The target is a phosphoesterase from Desulfoluna, or possibly one domain of it. The site lies across several strands and their neighbouring loops, mixing nonpolar side chains with charged groups and exposed backbone.

Target sequence: MPHQLIITADIHGHLPTWRLIKAQLKPGDGLAVAGDLFDTVYGKSHPDYDPDTIRHEFKALAGPTWYVCGNCDHPDFFSGELTASFSWEGTTLLLAHGHRHLPDLTDYDIVVQGHTHVSRLDTLMGKVFLNPGSPARPRGGHQGFARLTGTRLELVDLASGKVVDHLDLPGRTA

Starting minibinder of 74 residues: MFTDEDYYKSLENFFESLDKSKSSLNAILVTHYYVHLLKIIAEDTGDAEEFYKILAKAIERALRKIERLKKAEQ

A model of the two together, with the target as the first chain:
């Protein structure tokens, strides 16, 4: 039974939204965050703004995690890494927030961005281009996150749990 | 990307990524990555003249930045 990889971005320090994303994780699941998890550069005091608690809970996750620094995250708050590349159950992924120039994309099955707060799921030349959107501050598309299970990649609406878009990874034959 | 400056910076990253690209395959992939941004800018402006003014300014800024970076390497 393949585990889920939950993919999100642009939570901007909003604790209730972070906890809704965290609640999607089951034992063995992974979490990838394509930047602006914290918003420690521009975030303002508010009862729901709590990047310190988000950092603590992110560090405490039992499953594997990946994070890249967005333009609204201080690099010293958690990590200054601008890109992350990894394999998840035979699929190669690149995370890059989108606020810096890109590395070479040719070796990845899925290229994940954030930054725009607009969801995206499309393909070119056998590669998937994904933006999960912002569950906290959507600018268009859907308010949610993405998940990868086996070869199925889905955009999921946070409030309803409905799959709003999906694809199967191109060229995968197991 | 809610201000003109945000658009200019994002497009500068696009052109810088193209300049650094070492293969036509990668340049195509980078271009496709940024098609998403171009669609957003077009929807936000809603005006063809404003849209290509943003593109022209972003290209000019990107070329100047790339030139400065290459001189600094000498």
């Amino acid at each position: 039974m393949p585990h889920q990889l939950i993919i999100t971005a642009d939570i901007h320090g909003h604790l209730p939204t972070w906890r809704l994303i965290k609640a999607q994780l089951k034992p063995g699941d992974g979490l990838a965050v394509a930047g602006d998890l914290f918003d420690t550069v521009y975030g303002k005091s508010h009862p729901d703004y709590d990047p310190d608690t988000i950092r603590h809970e992110f560090k405490a996750l039992a499953g594997p995690t990946w994070y890249v620094c967005g333009n609204c995250d201080h690099p010293d708050f958690f990590s200054g890494e601008l890109t992350a590349s990894f394999s998840w159950e035979g699929t190669t992924l690149l995370l890059a927030h989108g606020h810096r120039h890109l590395p070479d994309l040719t070796d990845y099955d899925i290229v994940v961005q954030g930054h725009t707060h607009v969801s995206r799921l499309d393909t070119l030349m056998g590669k998937v281009f994904l933006n999960p959107g912002s569950p906290a501050r959507p600018r268009g598309g859907h308010q949610g996150f993405a998940r990868l299970t086996g070869t199925r990649l889905e955009l999921v609406d946070l409030a309803s749990g409905k799959v709003v878009d999906h694809l199967d990874l191109p060229g995968r034959t197991a | 990307m809610f201000t003109d400056e945000d658009y200019y910076k994002s497009l500068e990253n696009f052109f810088e990524s193209l300049d650094k690209s070492k293969s036509s395959l990668n340049a195509i992939l980078v271009t496709h990555y940024y098609v998403h941004l171009l669609k957003i800018i077009a929807e936000d402006t809603g005006d063809a003249e404003e849209f290509y003014k943003i593109l022209a300014k972003a290209i000019e800024r990107a070329l100047r930045k790339i030139e400065r970076l290459k001189k600094a390497e000498q």

Every structure and binding outcome described here was predicted by computation rather than measured.

The binder's second helix lay across target residues including Leu102, Leu105, Arg120 and Phe129, while its first helix met the loop around His101. Below, residues numbered up to 74 are the binder's, and all higher numbers are the target's.

## Step 1: I40L

The I40L variant's predicted affinity was about the same as that of the starting design, which remained the current lead. In the second helix, Ile40 had rested against the target's Thr116 and Val118. Leucine kept Thr116 and traded Val118 for Arg139, apparently an even exchange.

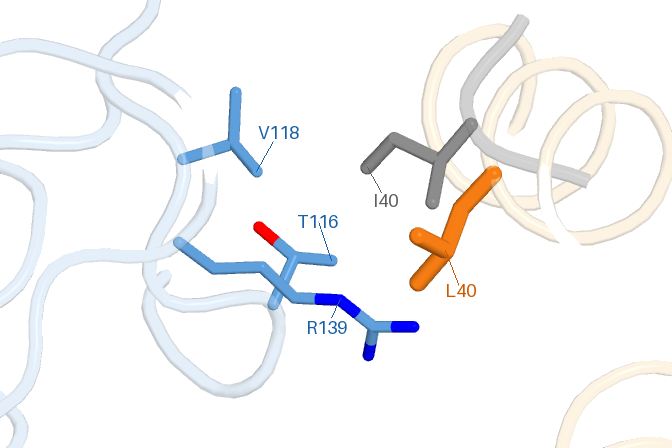
I40L beside Thr116, Val118 and Arg139, with the old side chain gray, the new one orange and target residues blue. Only one of the repeated predictions is pictured each time, with dashes for its possible hydrogen bonds; only those that persist from model to model count as bonds in the text.

## Step 2: Y33G

With Y33G, the binder underperformed the current lead in the prediction. Tyr33 had reached from the second helix to the target's Leu102, Val111, Gln113 and Phe129. Glycine retained only the backbone hydrogen bond to Arg120, probably leaving a largely nonpolar patch uncovered and loosening the helix.

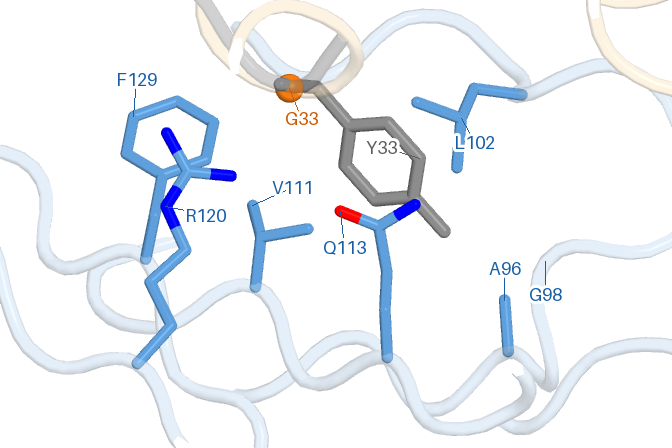
Y33G with target residues including Leu102, Val111, Gln113, Arg120 and Phe129.

## Step 3: E16I, S17Y, S23L

Introducing E16I, S17Y and S23L sharply lowered predicted binding. In the first helix, Glu16 had leaned on the target's His101 and Ser17 had hydrogen-bonded to the Leu102 backbone, while Ser23, in a loop, grazed Thr106. None of the replacements held a steady contact, and Asn13 and Lys20 lost contacts too, suggesting that the first helix's hold had loosened.

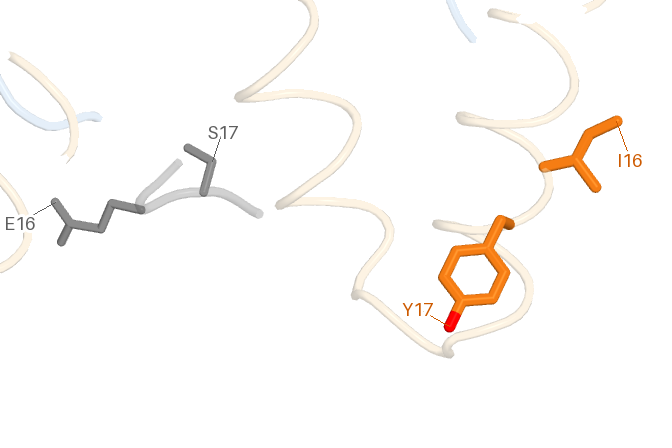
S17Y and E16I, with the old binder laid onto the new pose.

## Step 4: Y34T

In the Y34T variant, modelled binding was about as strong as in the current lead. Threonine gave up the contact that Tyr34, in the second helix, had made with the target's Leu102. This ring therefore seemed more dispensable than its neighbour at position 33.

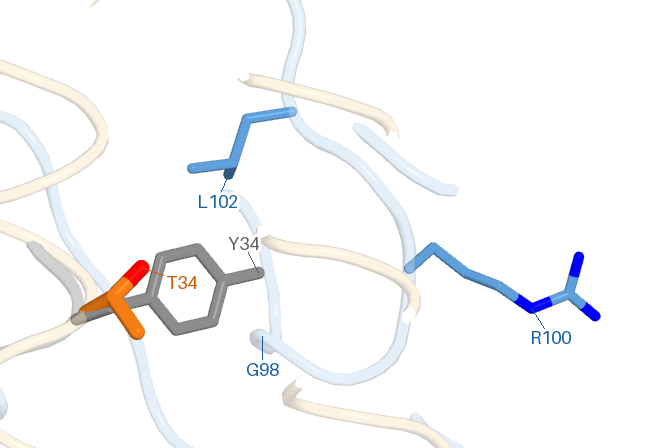
Y34T with the target's Gly98, Arg100 and Leu102.

## Step 5: N26Y, I28M, H36E

The computed verdict on N26Y, I28M and H36E, all in the second helix, was strongly detrimental. Asn26 had hydrogen-bonded to the target's Leu105 backbone, and His36 to Thr116 and the Val118 backbone, while Ile28 only brushed Leu124 and Met125. The variant could not be placed reliably. Tyrosine may have been too bulky at position 26, but no change was isolated.

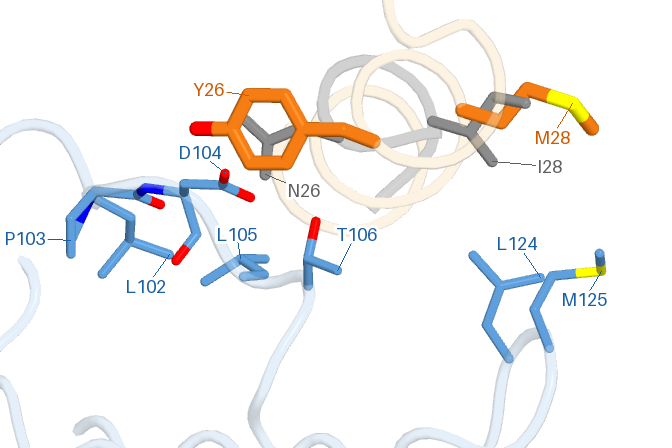
N26Y and I28M with target residues including Asp104, Leu105, Thr106, Leu124 and Met125.

## Step 6: H36F

The H36F variant seemingly matched the current lead in predicted affinity. Phenylalanine lost histidine's hydrogen bonds but still lay against the target's Val118 and Arg120, so a ring without polar groups appeared sufficient here.

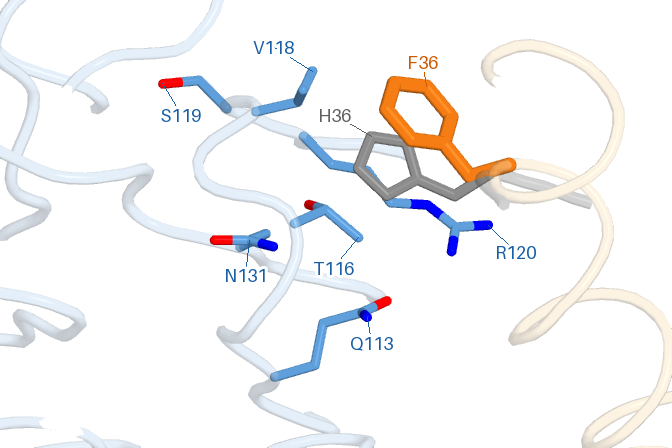
H36F with target residues including Thr116, Val118 and Arg120.

## Step 7: L25V

With L25V, the binder was predicted to perform like the current lead. Near the start of the second helix, the smaller valine still reached the target's Thr106 and Met125, which plausibly explained the tolerance.

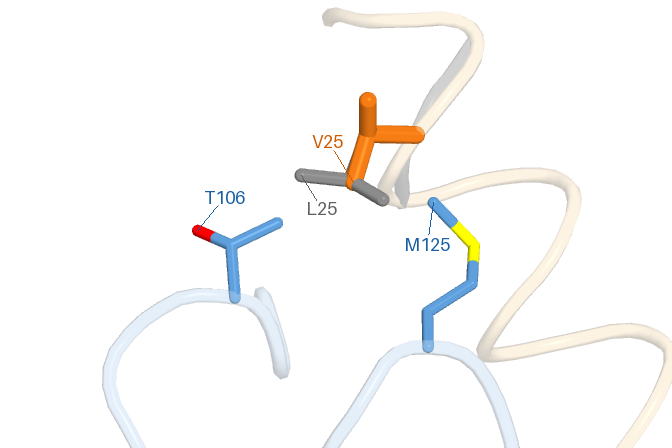
L25V with the target's Thr106 and Met125.

## Step 8: N13D, I28E, Y33R

Introducing N13D, I28E and Y33R greatly reduced expected binding, and no dependable arrangement of the complex emerged. Asn13, in the first helix, had hydrogen-bonded to the target's His99 backbone, while Ile28 and Tyr33 had faced largely nonpolar surface. Burying a charge at position 33 could be costly, although its effect could not be separated from the others.

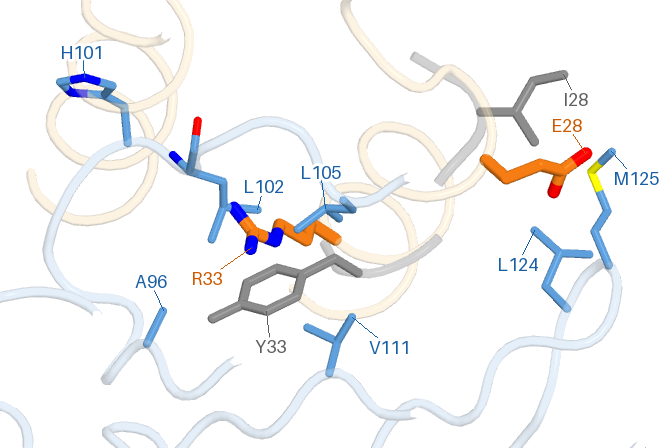
Y33R and I28E laid onto the earlier design's pose, with target residues including Leu102, Val111, Leu124 and Met125.

## Step 9: Y34F, L37Q, I40V

In the variant combining Y34F, L37Q and I40V, predicted binding was far stronger, and all three second-helix changes were carried forward. Phe34 still touched the target's Leu102, and Val40 kept Thr116 and Val118. Where Leu37 had made no lasting contact, Gln37 hydrogen-bonded to the Gly98 backbone. Tyr33 also gained hydrogen bonds to the backbone of Ala96 and Gly98. Pairing exposed backbone with polar side chains may have helped, but the credit belonged to the group.

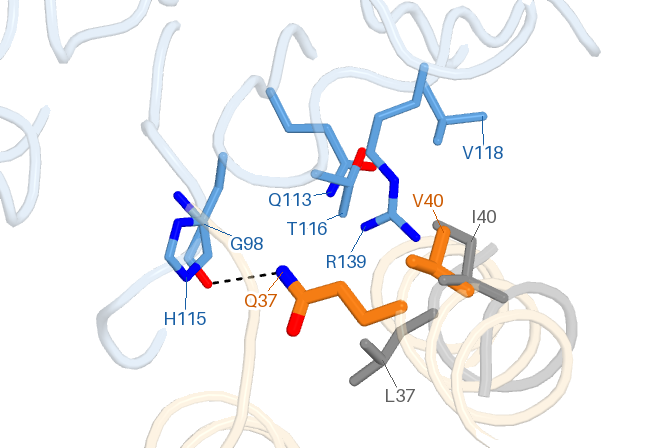
I40V and L37Q with target residues including Gly98, Thr116 and Val118.

## Step 10: D47N

With D47N, the binder outperformed the current lead in the prediction and replaced it. Neither residue at this loop position steadily touched the target. Elsewhere, Phe2 gained contact with the target's Arg139, while Tyr33 lost its new hydrogen bonds and Lys20 its packing against His101. Removing a negative charge may have acted indirectly, but the contacts did not clearly explain the gain.

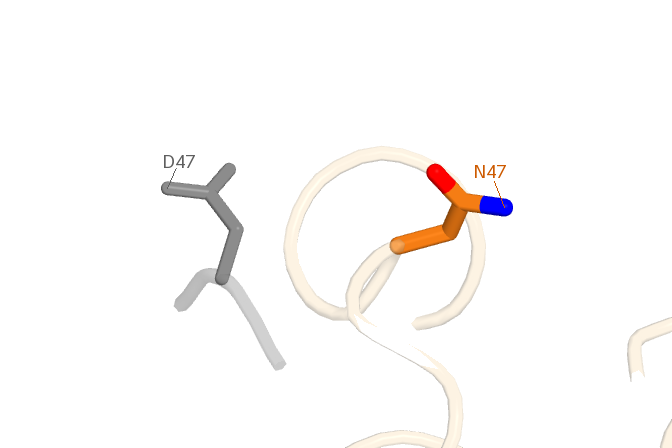
D47N, with the old binder laid onto the new pose.

## Step 11: M1V, N13D, L29H

Together, M1V, N13D and L29H proved inconsequential for predicted binding and were not kept. Val1 lost a glancing touch on the target's Arg139. Asp13 lost the hydrogen bond to the His99 backbone but kept the one to His101. In the second helix, Leu29 had nestled among Leu105, Thr106, Lys127 and Phe129. Histidine kept the latter pair and hydrogen-bonded to the backbone of Leu124 and Met125. These bonds, with new ones from Lys9 and Gln37, may have offset the losses.

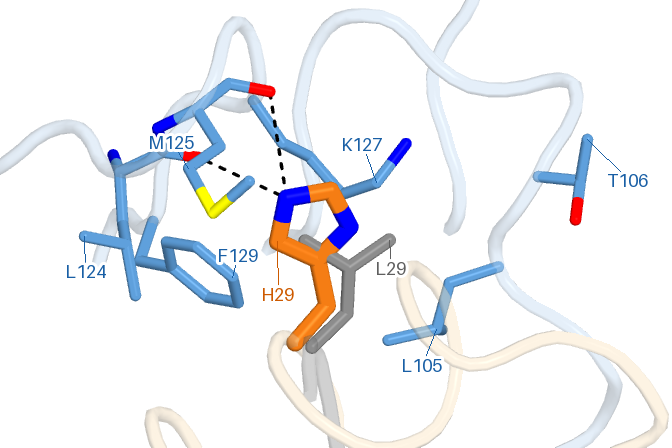
L29H with the target's Leu105, Thr106, Leu124, Met125, Lys127 and Phe129.

## Step 12: K20I, I28K, L29P

With K20I, I28K and L29P, predicted affinity was far lower than the current lead's, and the binder's placement became uncertain. Lys20 had hydrogen-bonded to the target's His101, and Ile28 had rested on Met125. Proline at position 29 lacks a backbone NH and could have distorted the second helix, though the other changes may have contributed.

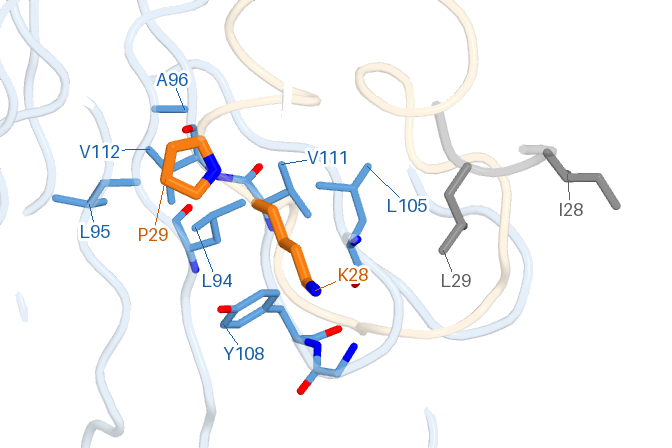
L29P and I28K laid onto the earlier design's pose, with target residues including Leu105, Tyr108 and Val111.

## Step 13: S17N

The S17N binder performed like the current lead in the prediction. Asparagine preserved serine's hydrogen bond to the target's Leu102 backbone and added packing against His101 and Leu102 without evident benefit. Either small polar residue seemed to serve.

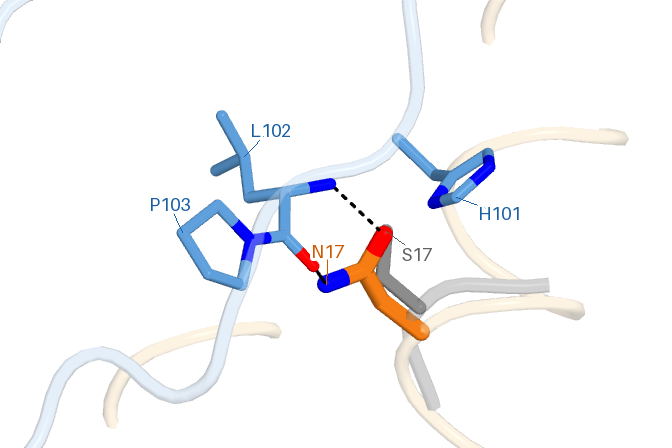
S17N with the target's His101, Leu102 and Pro103.

## Step 14: F2D

Introducing F2D left predicted binding essentially intact. Phe2, in the binder's opening loop, had lain against the target's His115, Thr116 and Arg139, whereas aspartate found no stable partner. The ring may have contributed little, or a new hydrogen bond from Asp6 to His115 may have compensated.

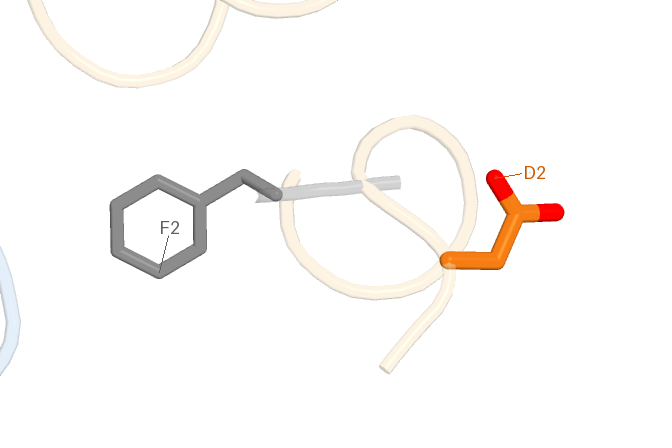
F2D, with the old binder laid onto the new pose.

## Step 15: F2Y, H32I, D44E

In the variant carrying F2Y, H32I and D44E, modelled binding was weaker than in the current lead. Tyr2 exchanged phenylalanine's packing for a hydrogen bond to the target's His115 backbone, and Glu44, like aspartate, only skimmed Arg139. In the second helix, Ile32 still met Leu124 and Phe129 but lost histidine's side-chain hydrogen bonds to Arg120 and Asp122. Tyr33 also lost its backbone bond to Arg120. Disruption of this polar cluster was a plausible cause, though H32I was not tried alone.

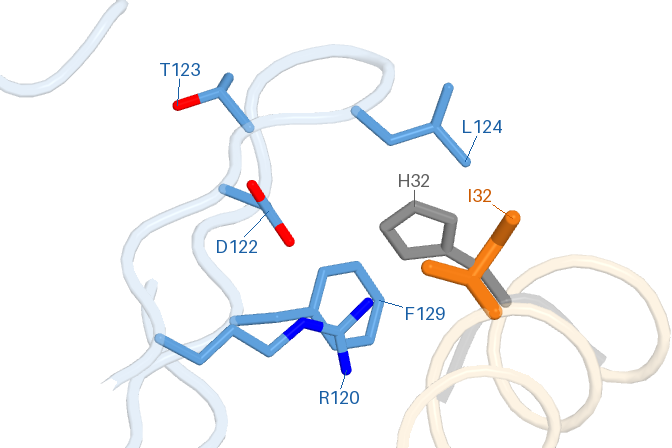
H32I with the target's Arg120, Asp122, Thr123, Leu124 and Phe129.

## Step 16: L29Y

The computed verdict on L29Y was neutral, and the current lead stood. Tyrosine kept leucine's partners, added the target's Met125 and hydrogen-bonded to its backbone. Meanwhile Leu25 and Asn26 lost contact with Thr106, perhaps cancelling the gain.

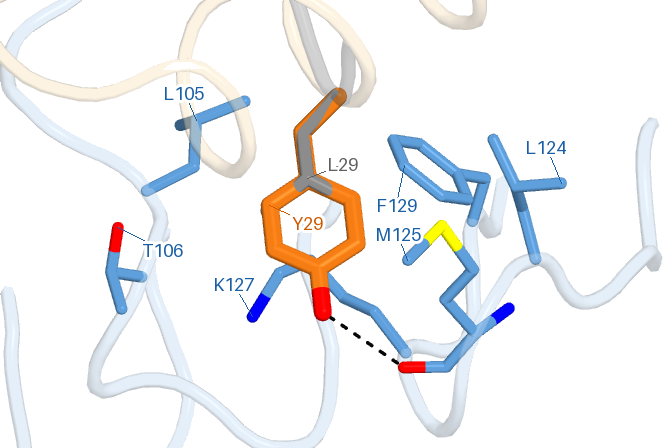
L29Y with target residues including Leu105, Thr106, Met125, Lys127 and Phe129.

## The final design and what the target wants

The best design carried Y34F, L37Q, I40V and D47N. It was predicted to bind far better than the starting design, with a confidently modelled interface.

Final sequence: MFTDEDYYKSLENFFESLDKSKSSLNAILVTHYFVHQLKVIAEDTGNAEEFYKILAKAIERALRKIERLKKAEQ

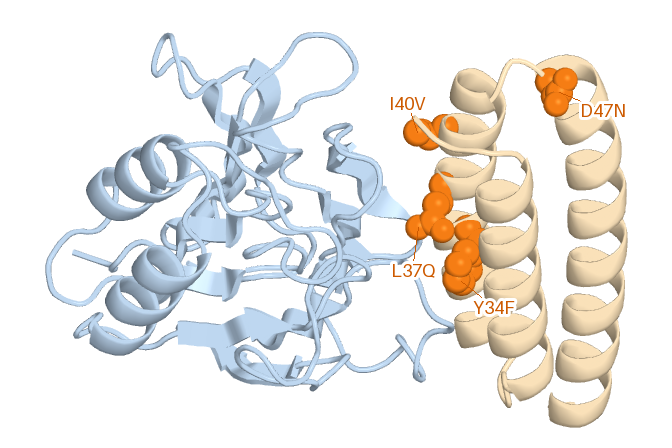
The final complex, with the target pale blue, the binder pale orange and side chains that differ from the start as orange spheres.

The predictions favored an interface carried by the binder's second helix. A large aromatic residue at position 33 covered the target's Leu102, Val111 and Phe129, and histidine at 32 paired with Arg120 and Asp122. Glutamine at 37, reaching the Gly98 backbone, was favored together with Phe34 and Val40. Position 29 accepted leucine, tyrosine or, alongside other changes, histidine, each touching Lys127 and Phe129. Small polar residues at 13, 17 and 26 engaged the target's loop backbone, and away from the interface asparagine was preferred to aspartate at 47.

Positions 2, 25, 34, 36 and 40 tolerated the single changes tried. The predictions most directly disfavored stripping the side chain from position 33. On the weaker evidence of grouped changes, they also argued against charges at 28, 33 and 36, proline at 29, bulky rings at 17 and 26, and a nonpolar residue at 32.